Client: The target is an S9 family peptidase from an unclassified Rathayibacter.

Target sequence: MSTAADRNLWGVTFADDGDTFYATAASGSRTWLVRGSMSARTMTAIHDTAECPSLSPDETRVAYKKDVGDGVPDWRIAVLDLASDVETVLPEERSVDNQVAWLDDGTLLYGLPREGAAGDTDVWSIPADGSGGPELYLEHAWSPSIVRG

Starting minibinder: MRVIIYYLDEVPEEVRELAEEFRREYRGIPPESPLFFFMFIFTAYQLQKRGYNAFLRQRGDELRLYITR

Consultant: Every structure and binding outcome here is a computer prediction, not a measurement.

Client: Will L35I let the binder engage the target more strongly?

Consultant: No, it is predicted to engage about as strongly. L35, in the binder's second helix, rests against target R41, while isoleucine only grazes it. That hydrophobic contact seems to matter little, and the starting sequence remains the working design.

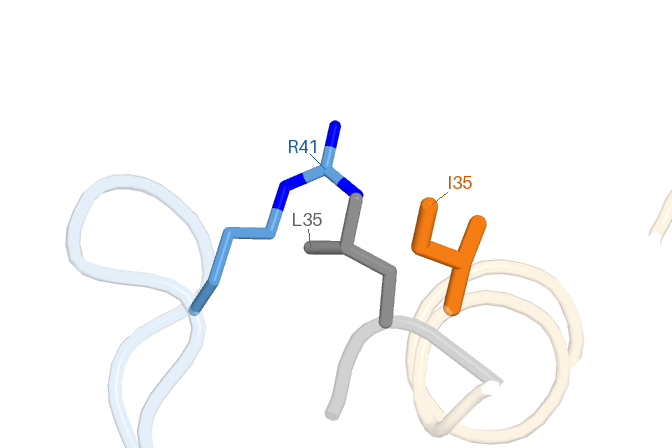
L35I beside target R41, with the old side chain gray, the new one orange and target residues blue. Here and below, any dashes link polar atoms that lie close in one sampled model; the text follows the consensus of the predictions, so the two can differ.

Client: Is complex formation favoured or disfavoured by F38L?

Consultant: Disfavoured, in the prediction. Binder F38, also in helix 2, lies against target F21, M38, R41, T42 and M43. With leucine, no reliable bound arrangement emerges, perhaps because a shorter, branched side chain fits this patch poorly. F38 stays.

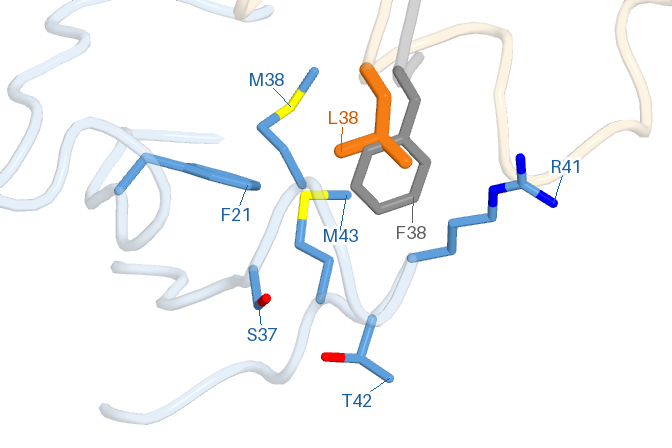
F38L among target F21, M38, R41, T42 and M43.

Client: After F38I, L56R and R59L together, does binding go down?

Consultant: Yes, predicted binding goes down. Besides removing the ring at 38, this design alters the binder's second strand, where L56 pairs backbone to backbone with target L9, and R59 makes a salt bridge to target D6 and hydrogen bonds to A5 and N8. Leucine cannot form that bridge, but the new pose is uncertain and no single swap can be blamed. None is kept.

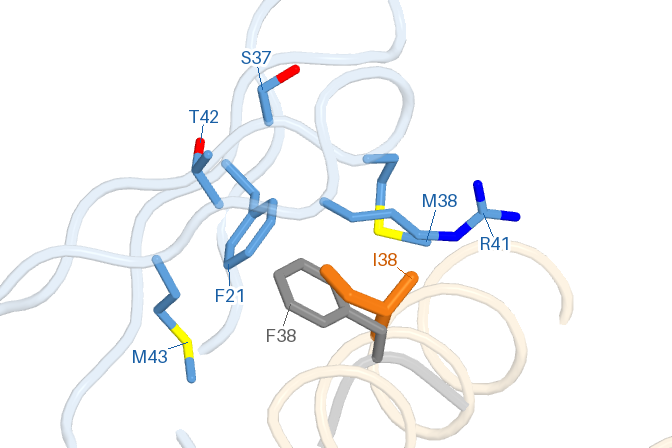
F38I laid onto the earlier design's pose, near target F21, M38, R41 and M43.

Client: Is F38I alone harmful or helpful?

Consultant: Harmful to predicted binding, apparently. The binder again has no dependable placement. Isoleucine is hydrophobic, but it branches close to the backbone and probably cannot reach across target F21 and R41 as phenylalanine does. The swap is dropped.

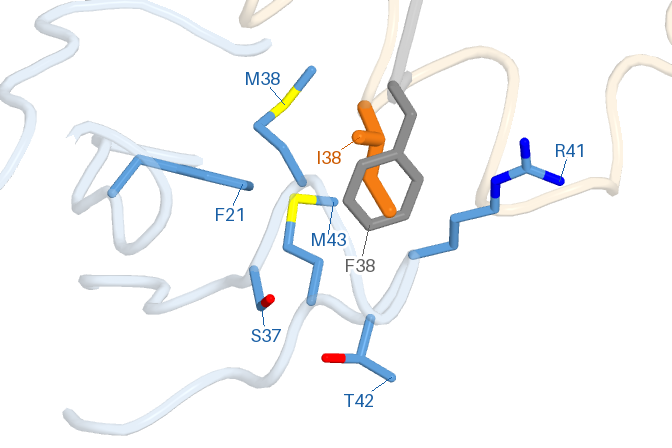
F38I with target F21, S37, M38, R41, T42 and M43.

Client: Would F38M hurt the binder's grip on the target?

Consultant: No, it is expected to improve it. Methionine keeps target F21 and R41 but gives up the ring's other contacts. Nearby, binder F42 now meets target R41, binder Y45 meets target M38 and binder Q48 meets target F14, while binder A44 loses target V12. A flexible, unbranched chain may let the helix settle in a way leucine and isoleucine do not. F38M enters the working design.

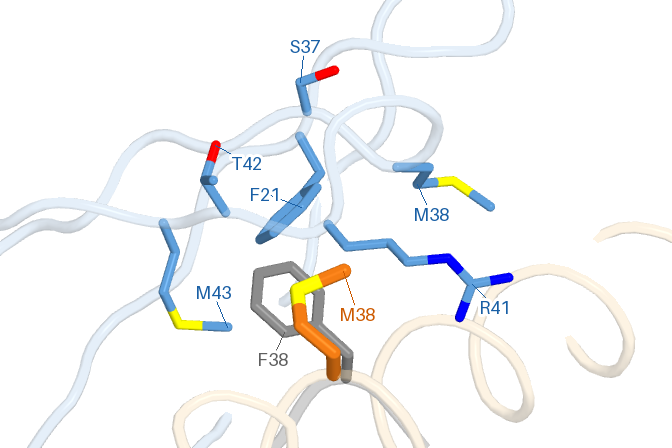
F38M facing target F21, M38, R41 and M43.

Client: Will F55K make the binder engage more strongly?

Consultant: No, less strongly, by the prediction. Binder F55 in strand 2 leans on target W10, and lysine does too. The contact survives, but a slim aliphatic chain is plausibly a poorer partner for tryptophan than an aromatic ring. This design is set aside.

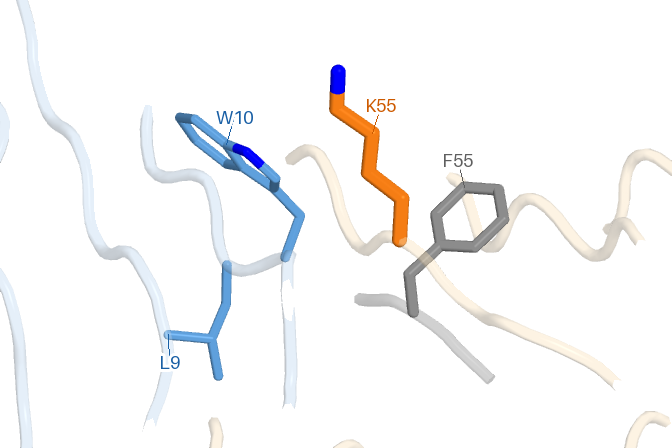
F55K next to target L9 and W10.

Client: Is complex formation favoured or disfavoured when L35D accompanies F55K?

Consultant: Favoured, as modelled. In the working design, binder L35 hardly reaches target R41, whereas aspartate forms a salt bridge with it. Binder K55 still lies on target W10. Since F55K alone does worse, the gain points to L35D and its complementary charge. Both swaps are carried forward.

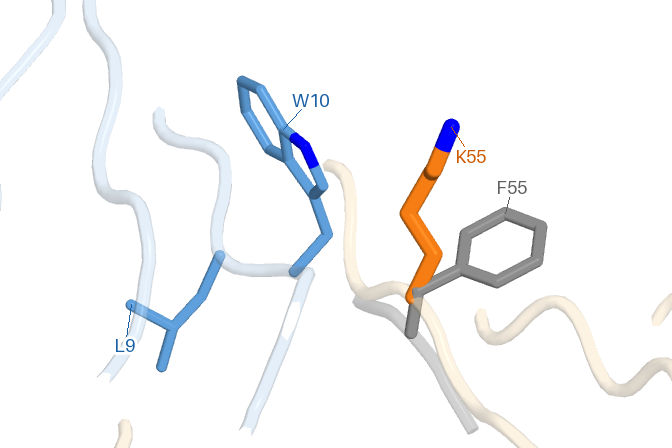
F55K, here made together with L35D, beside target L9 and W10.

Client: With M38E, I41Y and G60L, does binding drop?

Consultant: Yes, predicted binding drops sharply. Binder M38 contacts target F21 and R41, binder I41 sits among target L9, V12, F14 and F21, and the binder's loop residue G60 bonds to the backbone of target A5. The variant has no trustworthy pose. A charge and a bulky ring may both suit the hydrophobic patch badly, though the effects cannot be separated. All are discarded.

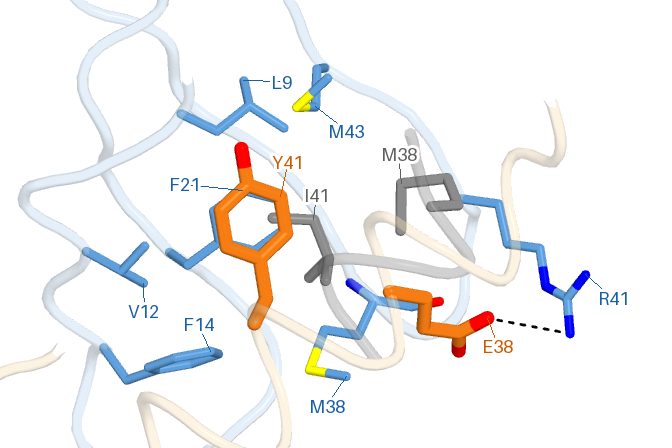
I41Y and M38E with target L9, V12, F14, F21 and R41.

Client: Is the combination of F40I, Y45L and R59L harmful or helpful?

Consultant: Very harmful, the prediction suggests. Binder F40 covers target L9 and V12, binder Y45 covers target F14 and M38, and binder R59 pairs with target D6. Removing both rings and the charge could cost packing and electrostatic attraction at once, but the new contacts are too uncertain to read. The working design stands.

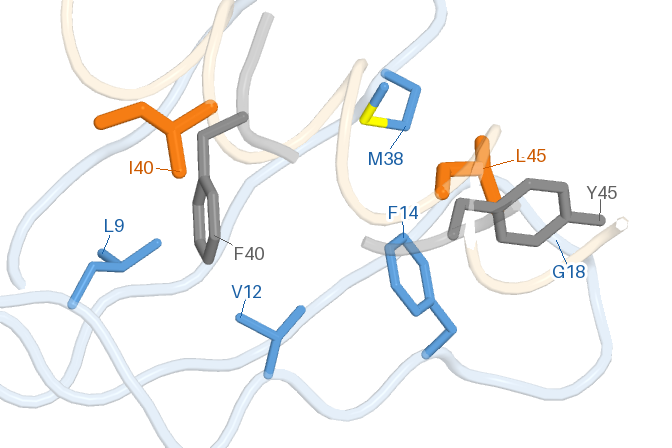
Y45L and F40I near target L9, V12, F14, G18 and M38.

Client: Would F36K, Y45L and L56V hurt the grip?

Consultant: Yes, they are predicted to weaken it greatly. No clear pose remains. Binder F36 rests on target R7, where lysine could meet repulsion, and Y45L again removes the ring over target F14 and M38. Binder L56 bonds to target L9 through its backbone, which valine could in principle preserve. The cause is unresolved, and nothing is kept.

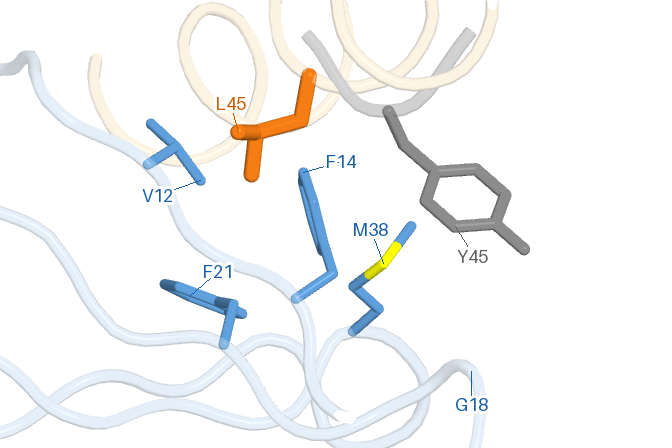
Y45L laid onto the earlier design's pose, near target V12, F14, F21 and M38.

Client: Will F40Y with Q48N give stronger engagement?

Consultant: No, the computed engagement is weaker. Binder Y40 keeps target L9 and V12 and adds a hydrogen bond to the L9 backbone. The shorter binder N48 still bonds to the backbone of target V12 but loses F14. Other contacts shift both ways: binder M38 gains target M43, for example, while binder I41 loses target L9 and binder F42 loses target R41. The added hydrogen bond seems not to offset the losses, so both swaps are dropped.

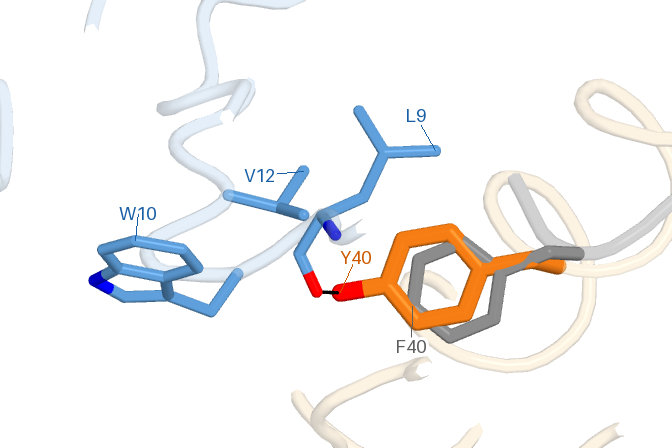
F40Y beside target L9, W10 and V12.

Client: Does A44S favour or disfavour complex formation?

Consultant: It favours it, according to the prediction. Binder A44, in helix 2, only brushes target V12 and F14, while serine sits properly against V12. No new hydrogen bond is evident, so the benefit may come from a little extra bulk filling a small gap. A44S joins the working design.

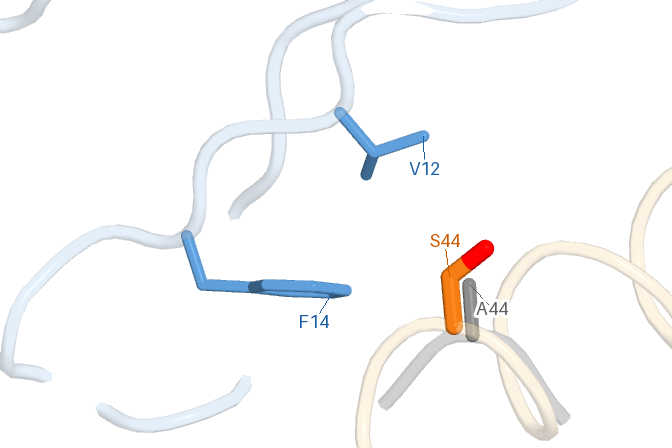
A44S next to target V12 and F14.

Client: After P34G and Q48R, does binding go down?

Consultant: Yes, predicted binding falls a long way. Binder position 34, in helix 2, has no stable target contact with either residue. Binder R48 keeps the hydrogen bond to target V12 but loses F14. Binder S44 shifts from target V12 to F14, and binder M38 parts from target M38. Glycine may loosen the helix, or arginine may fit less snugly than glutamine. Neither is kept.

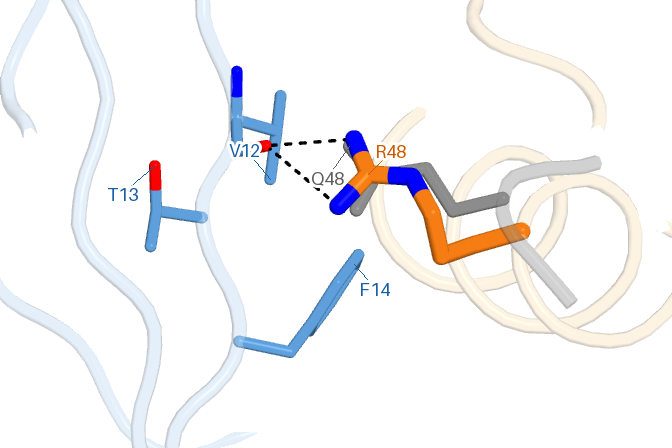
Q48R with target V12, T13 and F14.

Client: Are F36L, F40G and I41M together harmful or helpful?

Consultant: Very harmful, going by the prediction. Binder F36 only skims target R7 by now, but binder F40 and I41 both cover target L9 and V12, with I41 also reaching F14, F21 and M38. The variant cannot be placed with confidence. Stripping the side chain from position 40 is a plausible cause, though it is not isolated. The working design is unchanged.

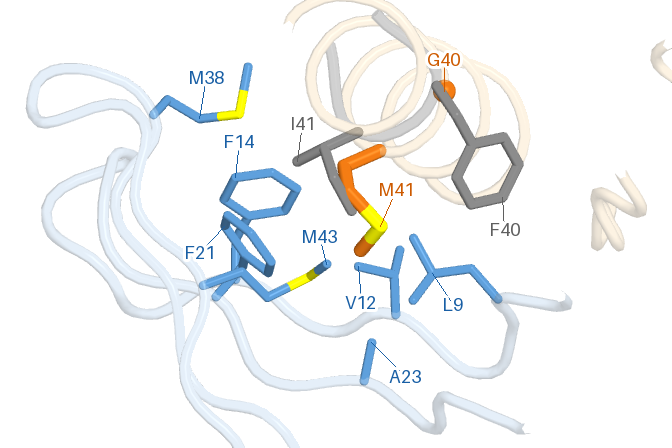
I41M and F40G among target L9, V12, F14, F21 and M38.

Client: Would I41V with G60V hurt the grip?

Consultant: Yes, the modelled grip weakens. The smaller binder V41 holds target F14 and F21 but loses L9, V12 and M38. Binder V60 touches target A5 without glycine's backbone hydrogen bond to it. Either an underfilled patch or the lost bond could be responsible, and both swaps are left behind.

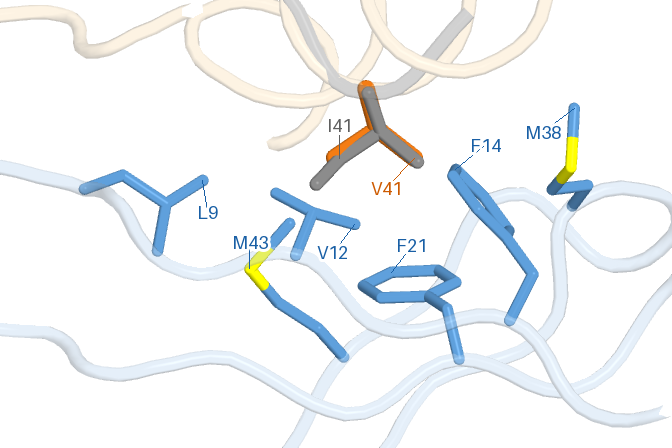
I41V facing target L9, V12, F14, F21 and M38.

Client: Will Y45I, Q58Y and R59H let the binder engage more strongly?

Consultant: No, far less strongly, as predicted. In strand 2, binder Q58 lies along target A5 and R7 and hydrogen-bonds to R7, while binder R59 engages target D6 and N8. Tyrosine and a mostly neutral histidine may disrupt this polar network, as Y45I removes the ring from target F14 and M38. Without a reliable pose, that remains inference. None is adopted.

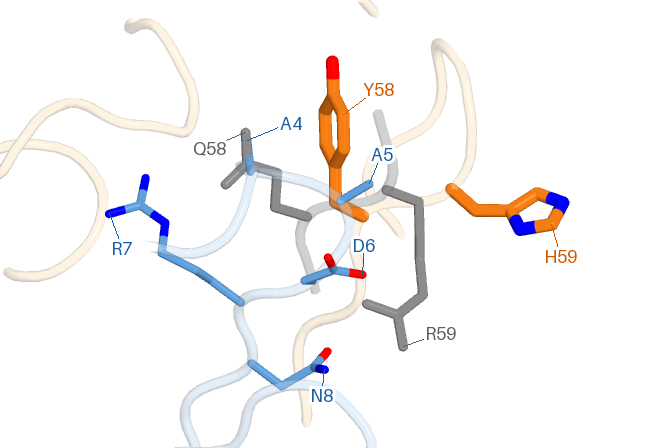
Q58Y and R59H alongside target A5, D6, R7 and N8.

Client: Is complex formation favoured or disfavoured by F37P, I41M and F42Y?

Consultant: Favoured, in the prediction. All three lie in helix 2. Binder P37 keeps target M43 and trades R7 and L9 for D6. Binder M41 retains target L9, V12, F21 and M38 but loses F14, which binder S44 picks up. Binder Y42 leaves target R41 and only grazes target M38.

Elsewhere, binder M1 gains target R7 and binder F36 gains target D6, while binder Y45 loses target M38, and binder Q58 and R59 give up hydrogen bonds to target R7 and N8. These mixed changes do not clearly explain the gain, and no swap can take sole credit. All three enter the working design.

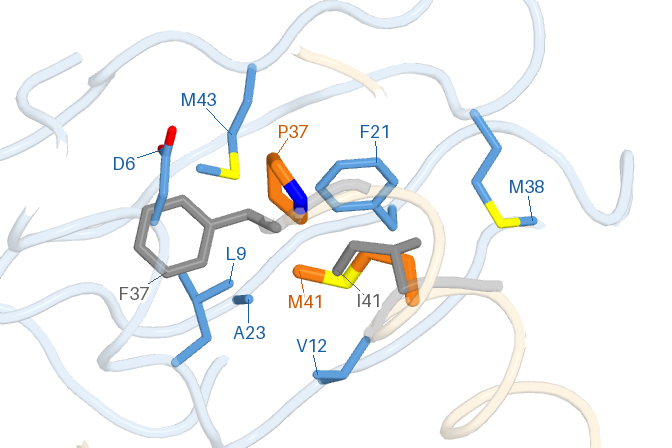
I41M and F37P with target D6, L9, V12, F21, M38 and M43.

Client: With F22L, Q46L and Y66F, does binding go down?

Consultant: Yes, computed binding goes down. These binder positions, in helix 1, helix 2 and strand 3 respectively, make no lasting target contact before or after. Yet binder M1 loses target R7, and binder F36 and P37 lose target D6, while binder F40, M41 and Y42 gain target W10, A23 and M38 respectively. The effect is presumably indirect, through the binder's own fold. The swaps are dropped.

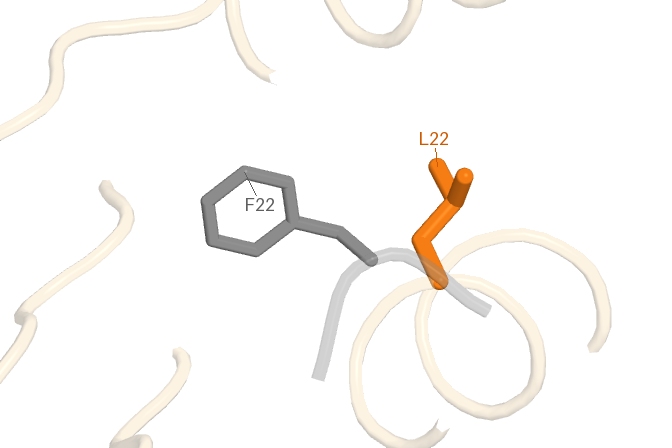
F22L in the binder, with no target residue close enough to be drawn.

Client: Which design comes out best overall?

Consultant: The one carrying L35D, F37P, F38M, I41M, F42Y, A44S and F55K. It is predicted to bind far better than the start, and its interface is modelled with confidence.

Final sequence: MRVIIYYLDEVPEEVRELAEEFRREYRGIPPESPDFPMMFMYTSYQLQKRGYNAKLRQRGDELRLYITR

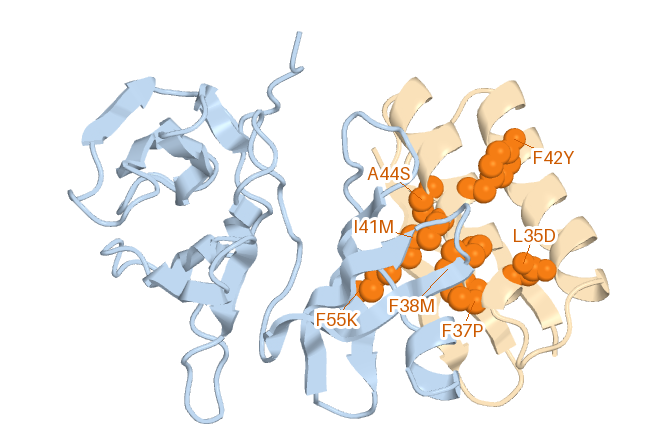
The whole final complex, with the target pale blue, the binder pale orange and side chains that differ from the start as orange spheres.

Client: What does this target want from a binder?

Consultant: The predictions favour a helix that covers the hydrophobic patch of target L9, V12, F14, F21 and M38. On the binder, that means flexible methionine at 38, methionine or isoleucine at 41, and a small serine at 44. They also favour keeping aromatic F40 and Y45, and Q48, which both bonds to target V12 and touches F14, although the evidence for these and for position 41 comes from combined swaps.

At the edge of the patch, they favour aspartate at binder 35 opposite target R41. Binder strand 2 pairs with the target backbone, L56 with target L9 and Q58 with target R7. Binder K55 lies on target W10, though phenylalanine does better there in the direct comparison.

The predictions argue against leucine or isoleucine at binder 38. More tentatively, they disfavour combinations that put charge into the hydrophobic patch, shrink the side chains covering it, replace binder Q58 or R59, or alter positions that may support the fold.